Engineer: The target is a CARD domain-containing protein from Characoidei, and the binder is a nanobody. Both chains are numbered sequentially.

Target sequence: LSADELSKVRLELIARVSEAVLKDVIDGLRSSNPPVLTGREANQILQANQVQEDRVGQLVDMVYNKGDVASVLMISILEQKDKHLTEKLDPEVKMNFKLQNNIFPC

Starting nanobody: QVQLVESGGGLVRPGGSLRLSCAASGSGITLLDMGWYRQAPGKQRELVARITSSGSATYADSVKGRFTISRDNAKNAVYLQMNSLKPEDTAVYYCNAIAKHGTYGNYWGQGTQVTVSS

This is the structural model for those sequences.
Amino acid sequence: LSADELSKVRLELIARVSEAVLKDVIDGLRSSNPPVLTGREANQILQANQVQEDRVGQLVDMVYNKGDVASVLMISILEQKDKHLTEKLDPEVKMNFKLQNNIFPC
Amino acid sequence: QVQLVESGGGLVRPGGSLRLSCAASGSGITLLDMGWYRQAPGKQRELVARITSSGSATYADSVKGRFTISRDNAKNAVYLQMNSLKPEDTAVYYCNAIAKHGTYGNYWGQGTQVTVSS
Repeated sequence: LSADELSKVRLELIARVSEAVLKDVIDGLRSSNPPVLTGREANQILQANQVQEDRVGQLVDMVYNKGDVASVLMISILEQKDKHLTEKLDPEVKMNFKLQNNIFPC
Repeated sequence: QVQLVESGGGLVRPGGSLRLSCAASGSGITLLDMGWYRQAPGKQRELVARITSSGSATYADSVKGRFTISRDNAKNAVYLQMNSLKPEDTAVYYCNAIAKHGTYGNYWGQGTQVTVSS
């Protein structure tokens, strides 16, 4: 994992994720099986940050720290909510959400 | 409920080929991202290949050029064609799917053994 690769994912998502899509992604991650985000984490993203860029950045950071399958789930939800956005993401950048394996099966 | 069932594993000599299949069962399922992972004895489970809903595939470096992932959305299935098999490919292979079935979810199969040995 490199700081440069993480920075690319963060920058692309910050630049392109709309407020509506952000809320849809957070809702999907809260209600997933198993859940990726708690209600507290969702509130922290949406209500503790005043600017959209910080909200998207915190979402990315939280999901990244939860592992590669959580990251793939987030990207999959993004693809469903904004297909054009995910088509423009660098495949190698998407791959970096998969670098933390060794997550127990559910 | 979403269930994933793998098949196609077995014993093969080095240089041989196998084709793994994974089928999802259940009604009202939309399969999004699907993939194959493997775990050798005493090692952590590692990514082998993934394929997005749009058909974009990603491979581990150790299998590039030898393995091909594909999917058949009408059958709710993902496949892994494994060519030029090496003893290092010996592992239990697990199917993984990200799916929407009401809510989004992450699902795993029970695994299929692949053994590459002379």

Analyst: Everything said here about structure and binding comes from a computer model's prediction; no assay has measured any of it.

Engineer: Tell me what I98T + Y104L + N106G + Y107L does to affinity for the target.

Analyst: All four residues are in CDR3. I98 packs against target V72 and L73, and Y104 against G28 and I77. Y104 and N106 each share a backbone-to-backbone hydrogen bond with target N33; N106 also rests on V69, and Y107 just grazes N33. The mutant is predicted to lower affinity by a large margin, so the starting design remains the incumbent. The model finds no placement it trusts. Probably too much side-chain surface is lost at once, though no single edit can be blamed.

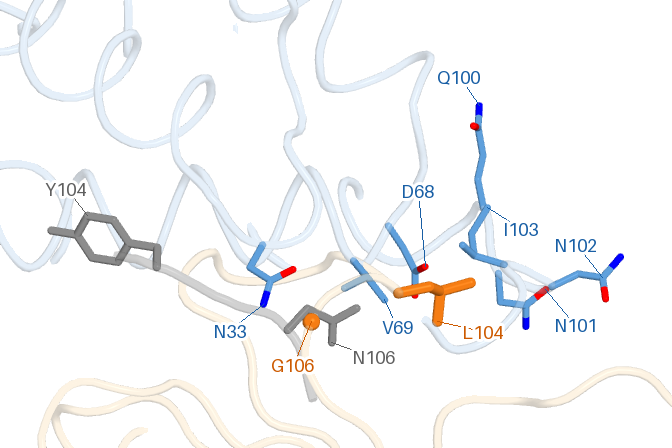
Y104L and N106G laid onto the earlier design's pose, near target N33, D68 and V69, with old side chains gray, new ones orange and target residues blue. The close-ups each come from a single predicted structure, whose polar contacts are dashed; the text counts only contacts that most of the models share.

Engineer: Where does D33N + T52S stand relative to the incumbent in binding the target?

Analyst: D33, in CDR1, sits against target V72. T52, in CDR2, has no steady contact. The mutant is predicted to be ahead, and it becomes the incumbent. The binder shifts a little, N33 still packs on V72, and S52 touches nothing steadily. A neutral amide may sit more easily than a charged acid beside a nonpolar valine, but the two edits are not separated.

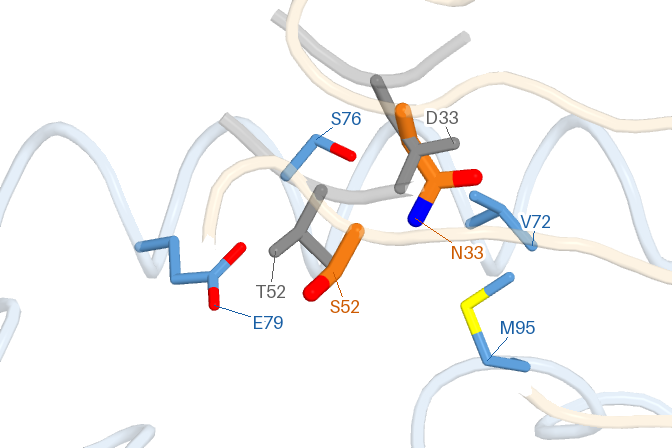
D33N and T52S, with target V72, S76, E79 and M95.

Engineer: For my report I need a short answer: what is the expected effect of R50I + S53N + I98L + N106S on binding?

Analyst: R50 packs on target V72, S53 brushes E79, I98 lies on L73, and N106 pairs with N33 through its backbone while covering V69. The edits are expected to diminish binding greatly, and the incumbent stands. I50 keeps V72, L98 reaches both V72 and L73, and S106 keeps the backbone bond but loses V69. Elsewhere, binder Y37 loses its hydrogen bond to D68, and K100 comes close to K81, where two positive charges should repel. New hydrogen bonds from binder N33 to S76 and from Y104 to Q80 evidently don't compensate.

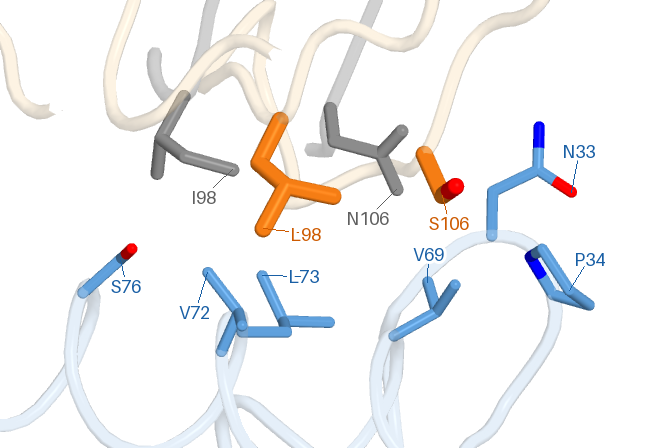
I98L and N106S, with target N33, P34, V69, V72, L73 and S76.

Engineer: A colleague thinks T58I + Y104R should be predicted to bind less well than the incumbent. Is that so?

Analyst: T58, in CDR2, packs on target M95. Y104 packs on I77 and shares the backbone hydrogen bond with N33. Your colleague is right, by the prediction, and the gap is large; the incumbent is unchanged. The modelled complex is too uncertain to give new contacts. Arginine puts a charge where an aromatic ring had covered nonpolar I77, a plausible source of trouble, although T58I may contribute.

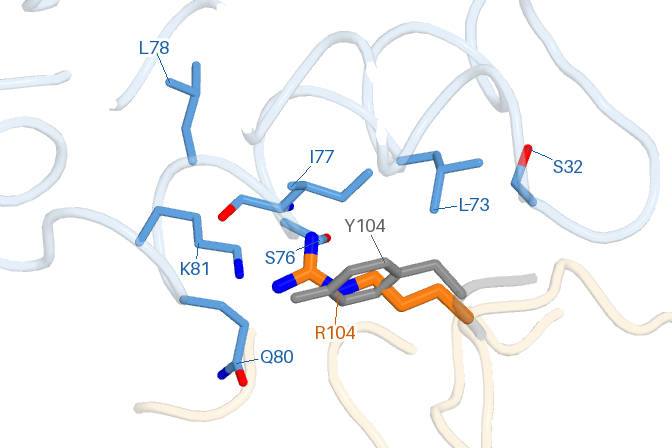
Y104R laid onto the earlier design's pose, with target S32, L73, S76, I77, Q80 and K81 among the residues drawn.

Engineer: Is binding impaired by L32K + I51F + S56T + N106D?

Analyst: L32, in CDR1, packs on target S76 and Q80. In CDR2, I51 has no steady contact and S56 only skims P91. N106 holds N33 by its backbone and lies on V69. Yes, binding is predicted to be severely impaired, and the incumbent stays. No reliable pose emerges. Two of the edits bring charge to contact positions, and D106 would set an acid beside nonpolar V69, which may be costly.

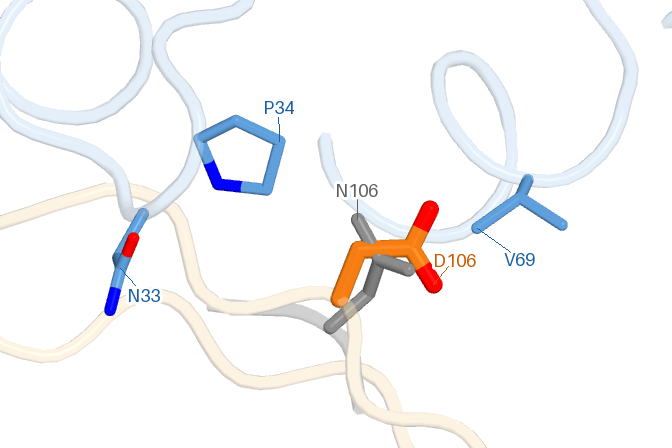
N106D laid onto the earlier design's pose, with target N33, P34 and V69.

Engineer: What does L32M + I51H + S52N + N106D do to affinity?

Analyst: The old contacts are the same: L32 on target S76 and Q80, N106 on N33 and V69, and nothing steady from I51 or S52. Affinity is predicted to fall far below the incumbent's, which is kept. Again the model can't settle on a pose. N106D recurs here with a milder, still nonpolar change at position 32, which makes the acid a suspect but doesn't isolate it.

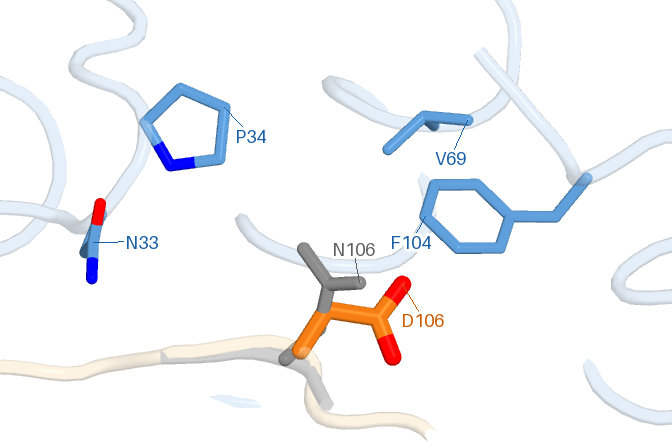
N106D, with target N33, P34, V69 and F104.

Engineer: And Y59W + G105N, relative to the incumbent?

Analyst: Y59, in CDR2, has no steady target contact, and G105, in CDR3, only grazes N33 and L73. The mutant is predicted to be ahead and becomes the incumbent. W59 now packs on target C106, and N105 hydrogen-bonds to target N33. As the binder shifts, T103 also gains hydrogen bonds to S31, to both its backbone and its side chain. A larger aromatic surface and a new polar group plausibly both help, but they arrive together.

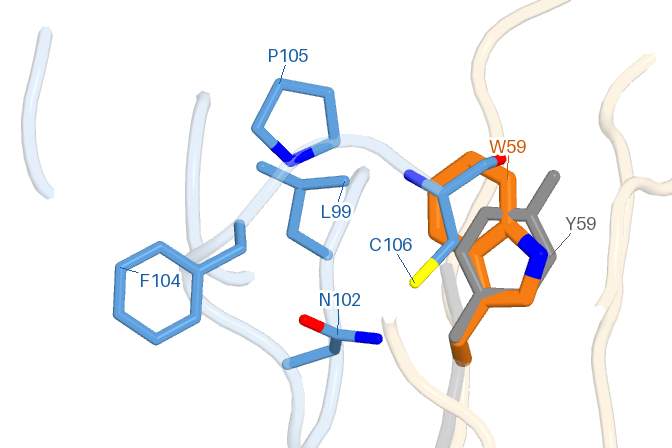
Y59W, with the old binder laid onto the new pose and target L99, N102, F104, P105 and C106 drawn.

Engineer: In short, what is the expected effect of K100N + T103Y?

Analyst: K100 lightly touches target Q80. T103 packs on S31 and hydrogen-bonds to its backbone and side chain. The pair is expected to diminish binding greatly, so the incumbent remains. N100 does gain a hydrogen bond to Q80, as does Y104, but Y103 leaves S31 and packs on N33 instead. Tyrosine is probably too bulky to replace the small threonine at S31.

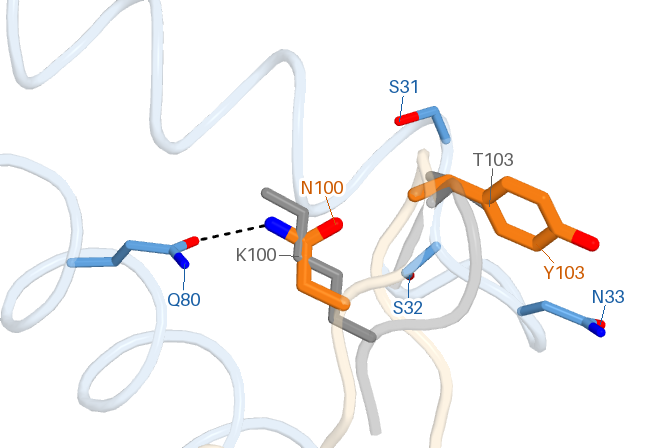
T103Y and K100N, with target S31, S32, N33 and Q80.

Engineer: My colleague expects the predictions to put L32F + R50H + N96F + Y104H behind the incumbent. Do you agree?

Analyst: L32 covers target S76 and Q80, R50 packs on V72, and N96 on V69. Y104 packs on G28, L73 and I77 besides its backbone bond to N33. Yes, the prediction agrees, and by a wide margin; the incumbent holds. No dependable pose results. Four contact residues change together, so the contacts can't say which edit matters most.

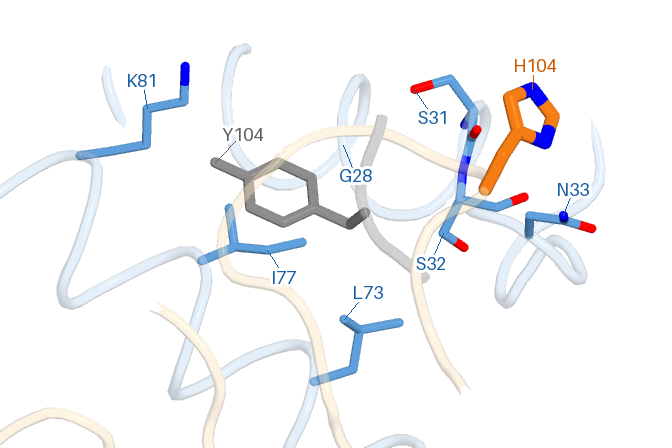
Y104H laid onto the earlier design's pose, with target G28, S31, S32, N33, L73, I77 and K81.

Engineer: Is binding impaired by S53R + T58S + A99I + N106I?

Analyst: S53 and A99 have no steady target contact, and T58 only skims F97 and K98. N106 keeps its backbone hydrogen bond to target N33. Not at all: binding is predicted to improve, and this mutant becomes the incumbent. I106 retains that backbone bond and packs on P34 and V69, while I98 now packs on V72 as well. R53, S58 and I99 make no steady contact. The nonpolar side chain at 106 suits its nonpolar neighbors and is the likeliest contributor.

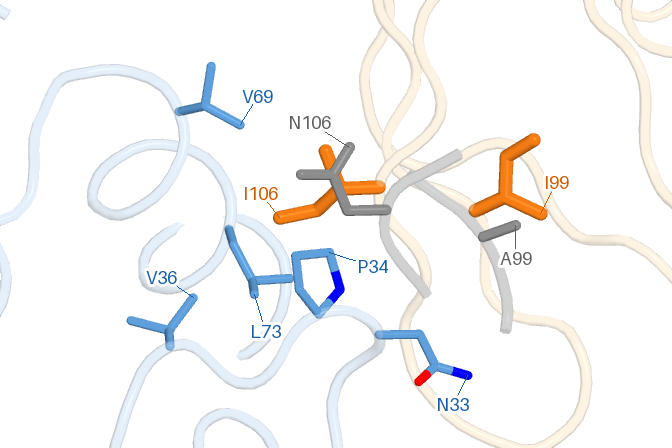
N106I and A99I, with target N33, P34, V36, V69 and L73.

Engineer: Tell me what S54N + G55D + N96S + Y104G does to affinity.

Analyst: S54 and G55, in CDR2, touch nothing steadily. N96 packs on target V69, and Y104 on G28, L73 and I77, with its backbone bonded to N33. Affinity is predicted to drop sharply, and the incumbent is retained. The model offers no trustworthy pose. Glycine has no side chain to cover what the tyrosine covered, a likely but unisolated cause.

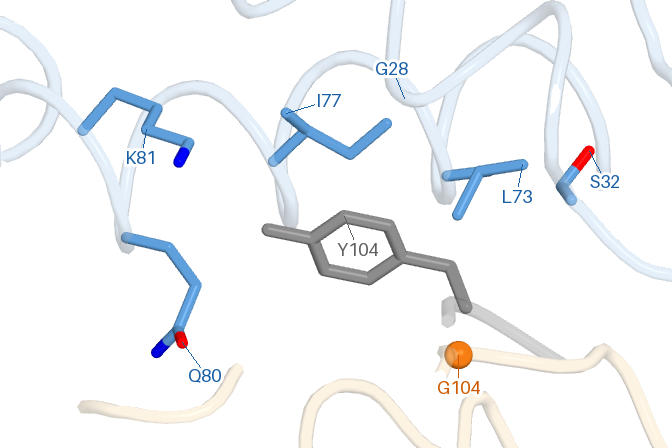
Y104G laid onto the earlier design's pose, with target G28, S32, L73, I77, Q80 and K81.

Engineer: Where does I98W + Y104N stand against the incumbent?

Analyst: I98 packs on target V72 and L73; Y104 covers G28, L73 and I77 and bonds to N33 through its backbone. The mutant is predicted to be far behind, so the incumbent stays. Its pose is unresolved. Tryptophan may be too large for the isoleucine's place, while asparagine gives up the aromatic ring; either could be responsible.

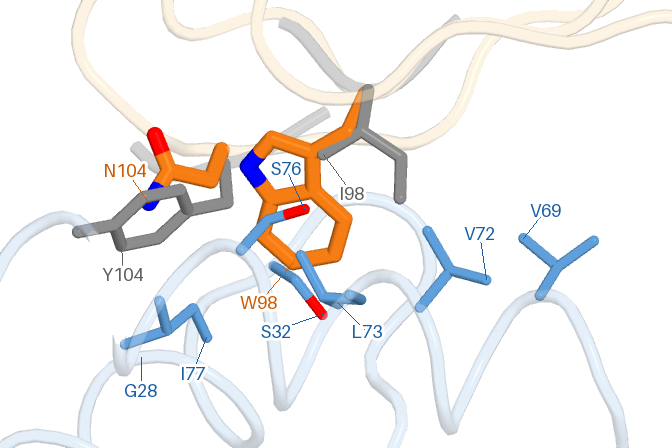
Y104N and I98W laid onto the earlier design's pose, with target G28, S32, V69, V72, L73, S76 and I77.

Engineer: What is the expected effect of N96T + N105K, briefly?

Analyst: N96 packs on target V69, and N105 hydrogen-bonds to N33. Binding is expected to weaken greatly, leaving the incumbent in place. The binder adopts a different pose, in which T96 meets F104, and K105 packs on N33 without the hydrogen bond. Losing that polar match may matter, but the altered pose blurs the cause.

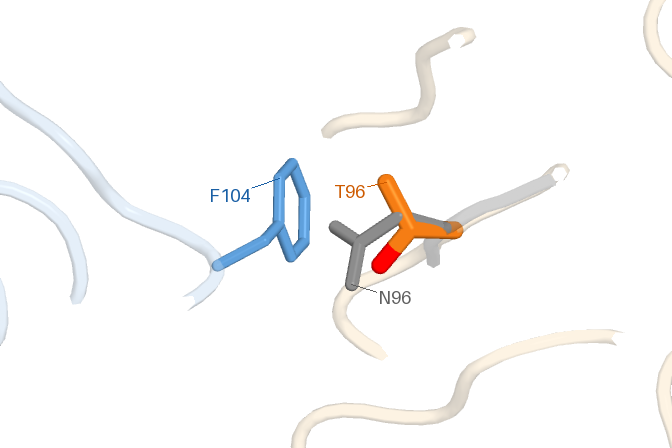
N96T, with the old binder laid onto the new pose and target F104 drawn.

Engineer: My colleague thinks W59Y + I106N is also predicted to fall behind the incumbent. Is that right?

Analyst: W59 packs on target F104, P105 and C106. I106 packs on P34 and V69 and keeps the backbone bond to N33. Yes, it is predicted to be worse, though not drastically, and the incumbent remains. Y59 loses steady contact, and N106 keeps V69 and the backbone bond but not P34. I98 also loses V72, while Y104 gains a hydrogen bond to Q80. Less nonpolar and aromatic contact is the probable reason.

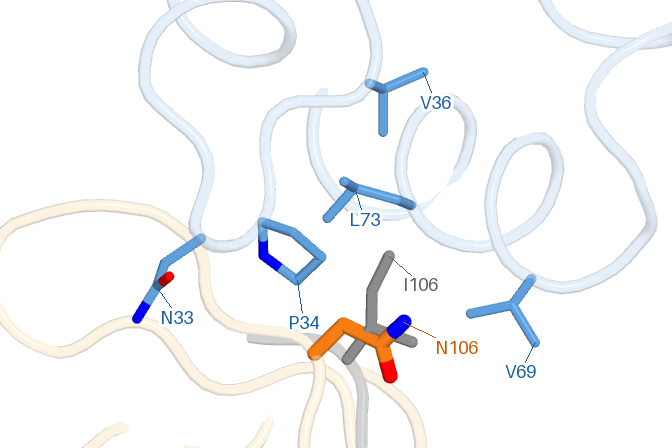
I106N, with target N33, P34, V36, V69 and L73.

Engineer: Does S58Y + N105Y impair binding?

Analyst: S58 has no steady contact, and N105 hydrogen-bonds to target N33. No, binding is predicted to be about the same, and the incumbent is kept. Y58 packs on L99, Y105 packs on N33 without the hydrogen bond, and Y104 adds contact with S32. The new packing may offset the lost bond.

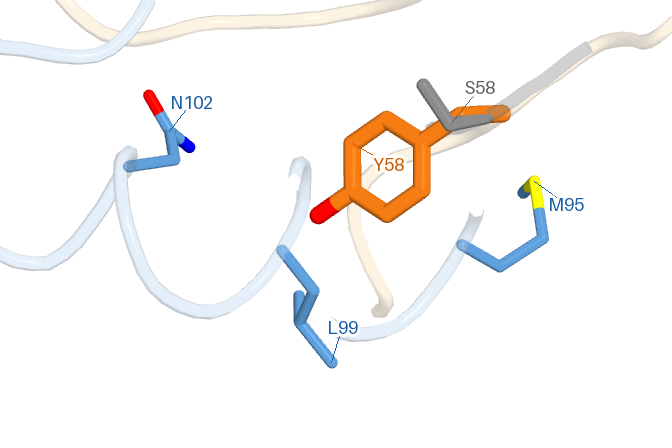
S58Y, with the old binder laid onto the new pose and target M95, L99 and N102 drawn.

Engineer: What does R50P + I106Y do to affinity?

Analyst: R50 packs on target V72; I106 packs on P34 and V69 and bonds to N33 through its backbone. Affinity is predicted to be lower, by a moderate step, so the incumbent stays. The pose is different: P50 moves to P91, E92 and M95, while Y106 keeps the backbone bond and V69 but loses P34. Tyrosine's bulk may suit this spot less well than isoleucine, but R50P confuses the picture.

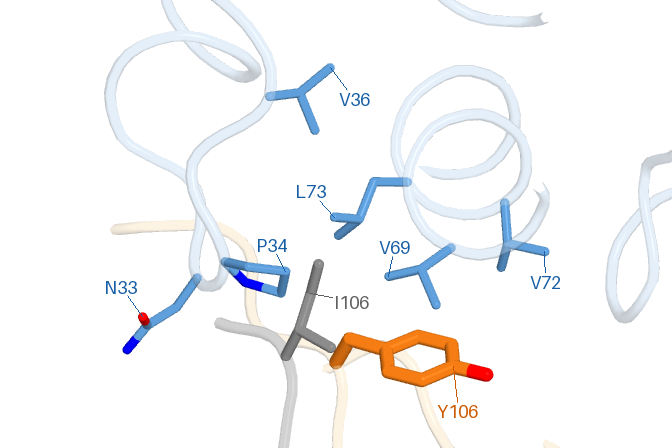
I106Y, with target N33, P34, V36, V69, V72 and L73.

Engineer: And L32Y + R53P + S58D + Y104R, relative to the incumbent?

Analyst: L32 packs on target S76 and Q80, and Y104 on G28, L73 and I77 with its backbone bond to N33. R53 and S58 make no steady contact. The mutant is predicted to be far behind, and the incumbent is unchanged. No pose can be relied on. As with the earlier Y104R mutant, a charge replaces an aromatic ring over nonpolar surface, though three other edits come with it.

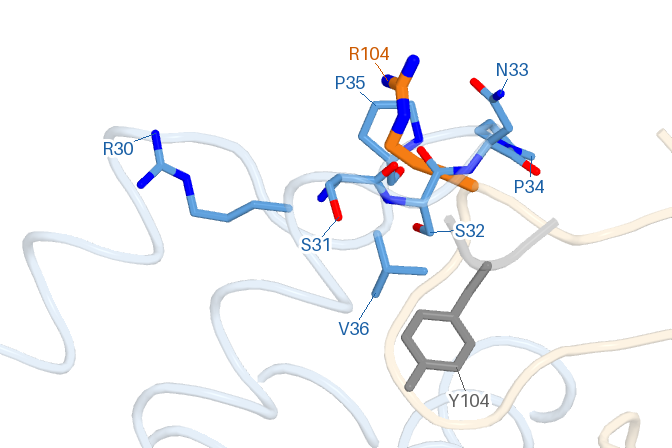
Y104R laid onto the earlier design's pose, with target S31, S32, N33, P34, P35 and V36 among the residues drawn.

Engineer: Which design is best overall, then?

Analyst: The one from S53R + T58S + A99I + N106I, which also carries D33N, T52S, Y59W and G105N. Its predicted binding is far better than the starting nanobody's.

Final nanobody: QVQLVESGGGLVRPGGSLRLSCAASGSGITLLNMGWYRQAPGKQRELVARISRSGSASWADSVKGRFTISRDNAKNAVYLQMNSLKPEDTAVYYCNAIIKHGTYNIYWGQGTQVTVSS

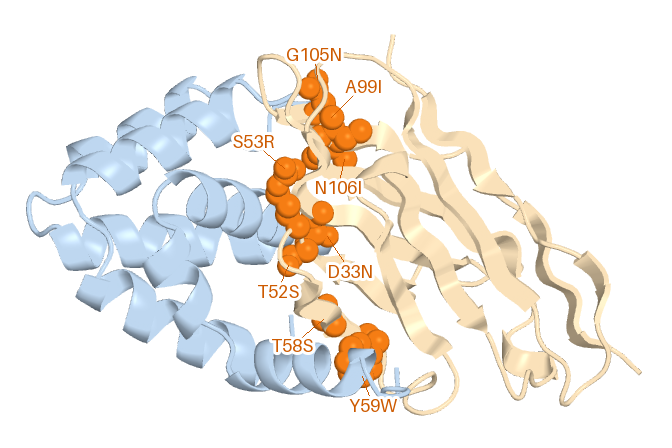
The whole final complex, with the target pale blue, the binder pale orange and the side chains that differ from the start shown as orange spheres.

Engineer: What does this target want from a binder?

Analyst: The predictions favor nonpolar and aromatic side chains over its helix surface, with small polar ones at the loop. In the binder, I98 covers target V72 and L73, and Y104 covers G28, L73 and I77. L32 sits on S76 and Q80. Every mutant that changes any of these three is predicted to do much worse, always with other edits present, so keeping them is sensible rather than proven.

Position 106 favors isoleucine, against target P34 and V69. Asparagine and tyrosine there appear in mutants predicted to be weaker, and glycine, serine and aspartate in much weaker ones. The backbone bond to target N33 survives several of these changes, so it isn't enough by itself. At 59, tryptophan suits the target's F104, P105 and C106.

T103 fits S31, and its one replacement, tyrosine, fares badly alongside K100N. N105 bonds to target N33, but tyrosine there comes out level in company with S58Y, so that bond may be replaceable; lysine looks riskier. N33 in the binder seems preferable to aspartate beside V72. R50 and N96 are best left alone, since no mutant that changes them gains.

Above all, the predictions favor avoiding three things: placing charge against the nonpolar patch, stripping away the tyrosine at 104, and changing several contact residues at once.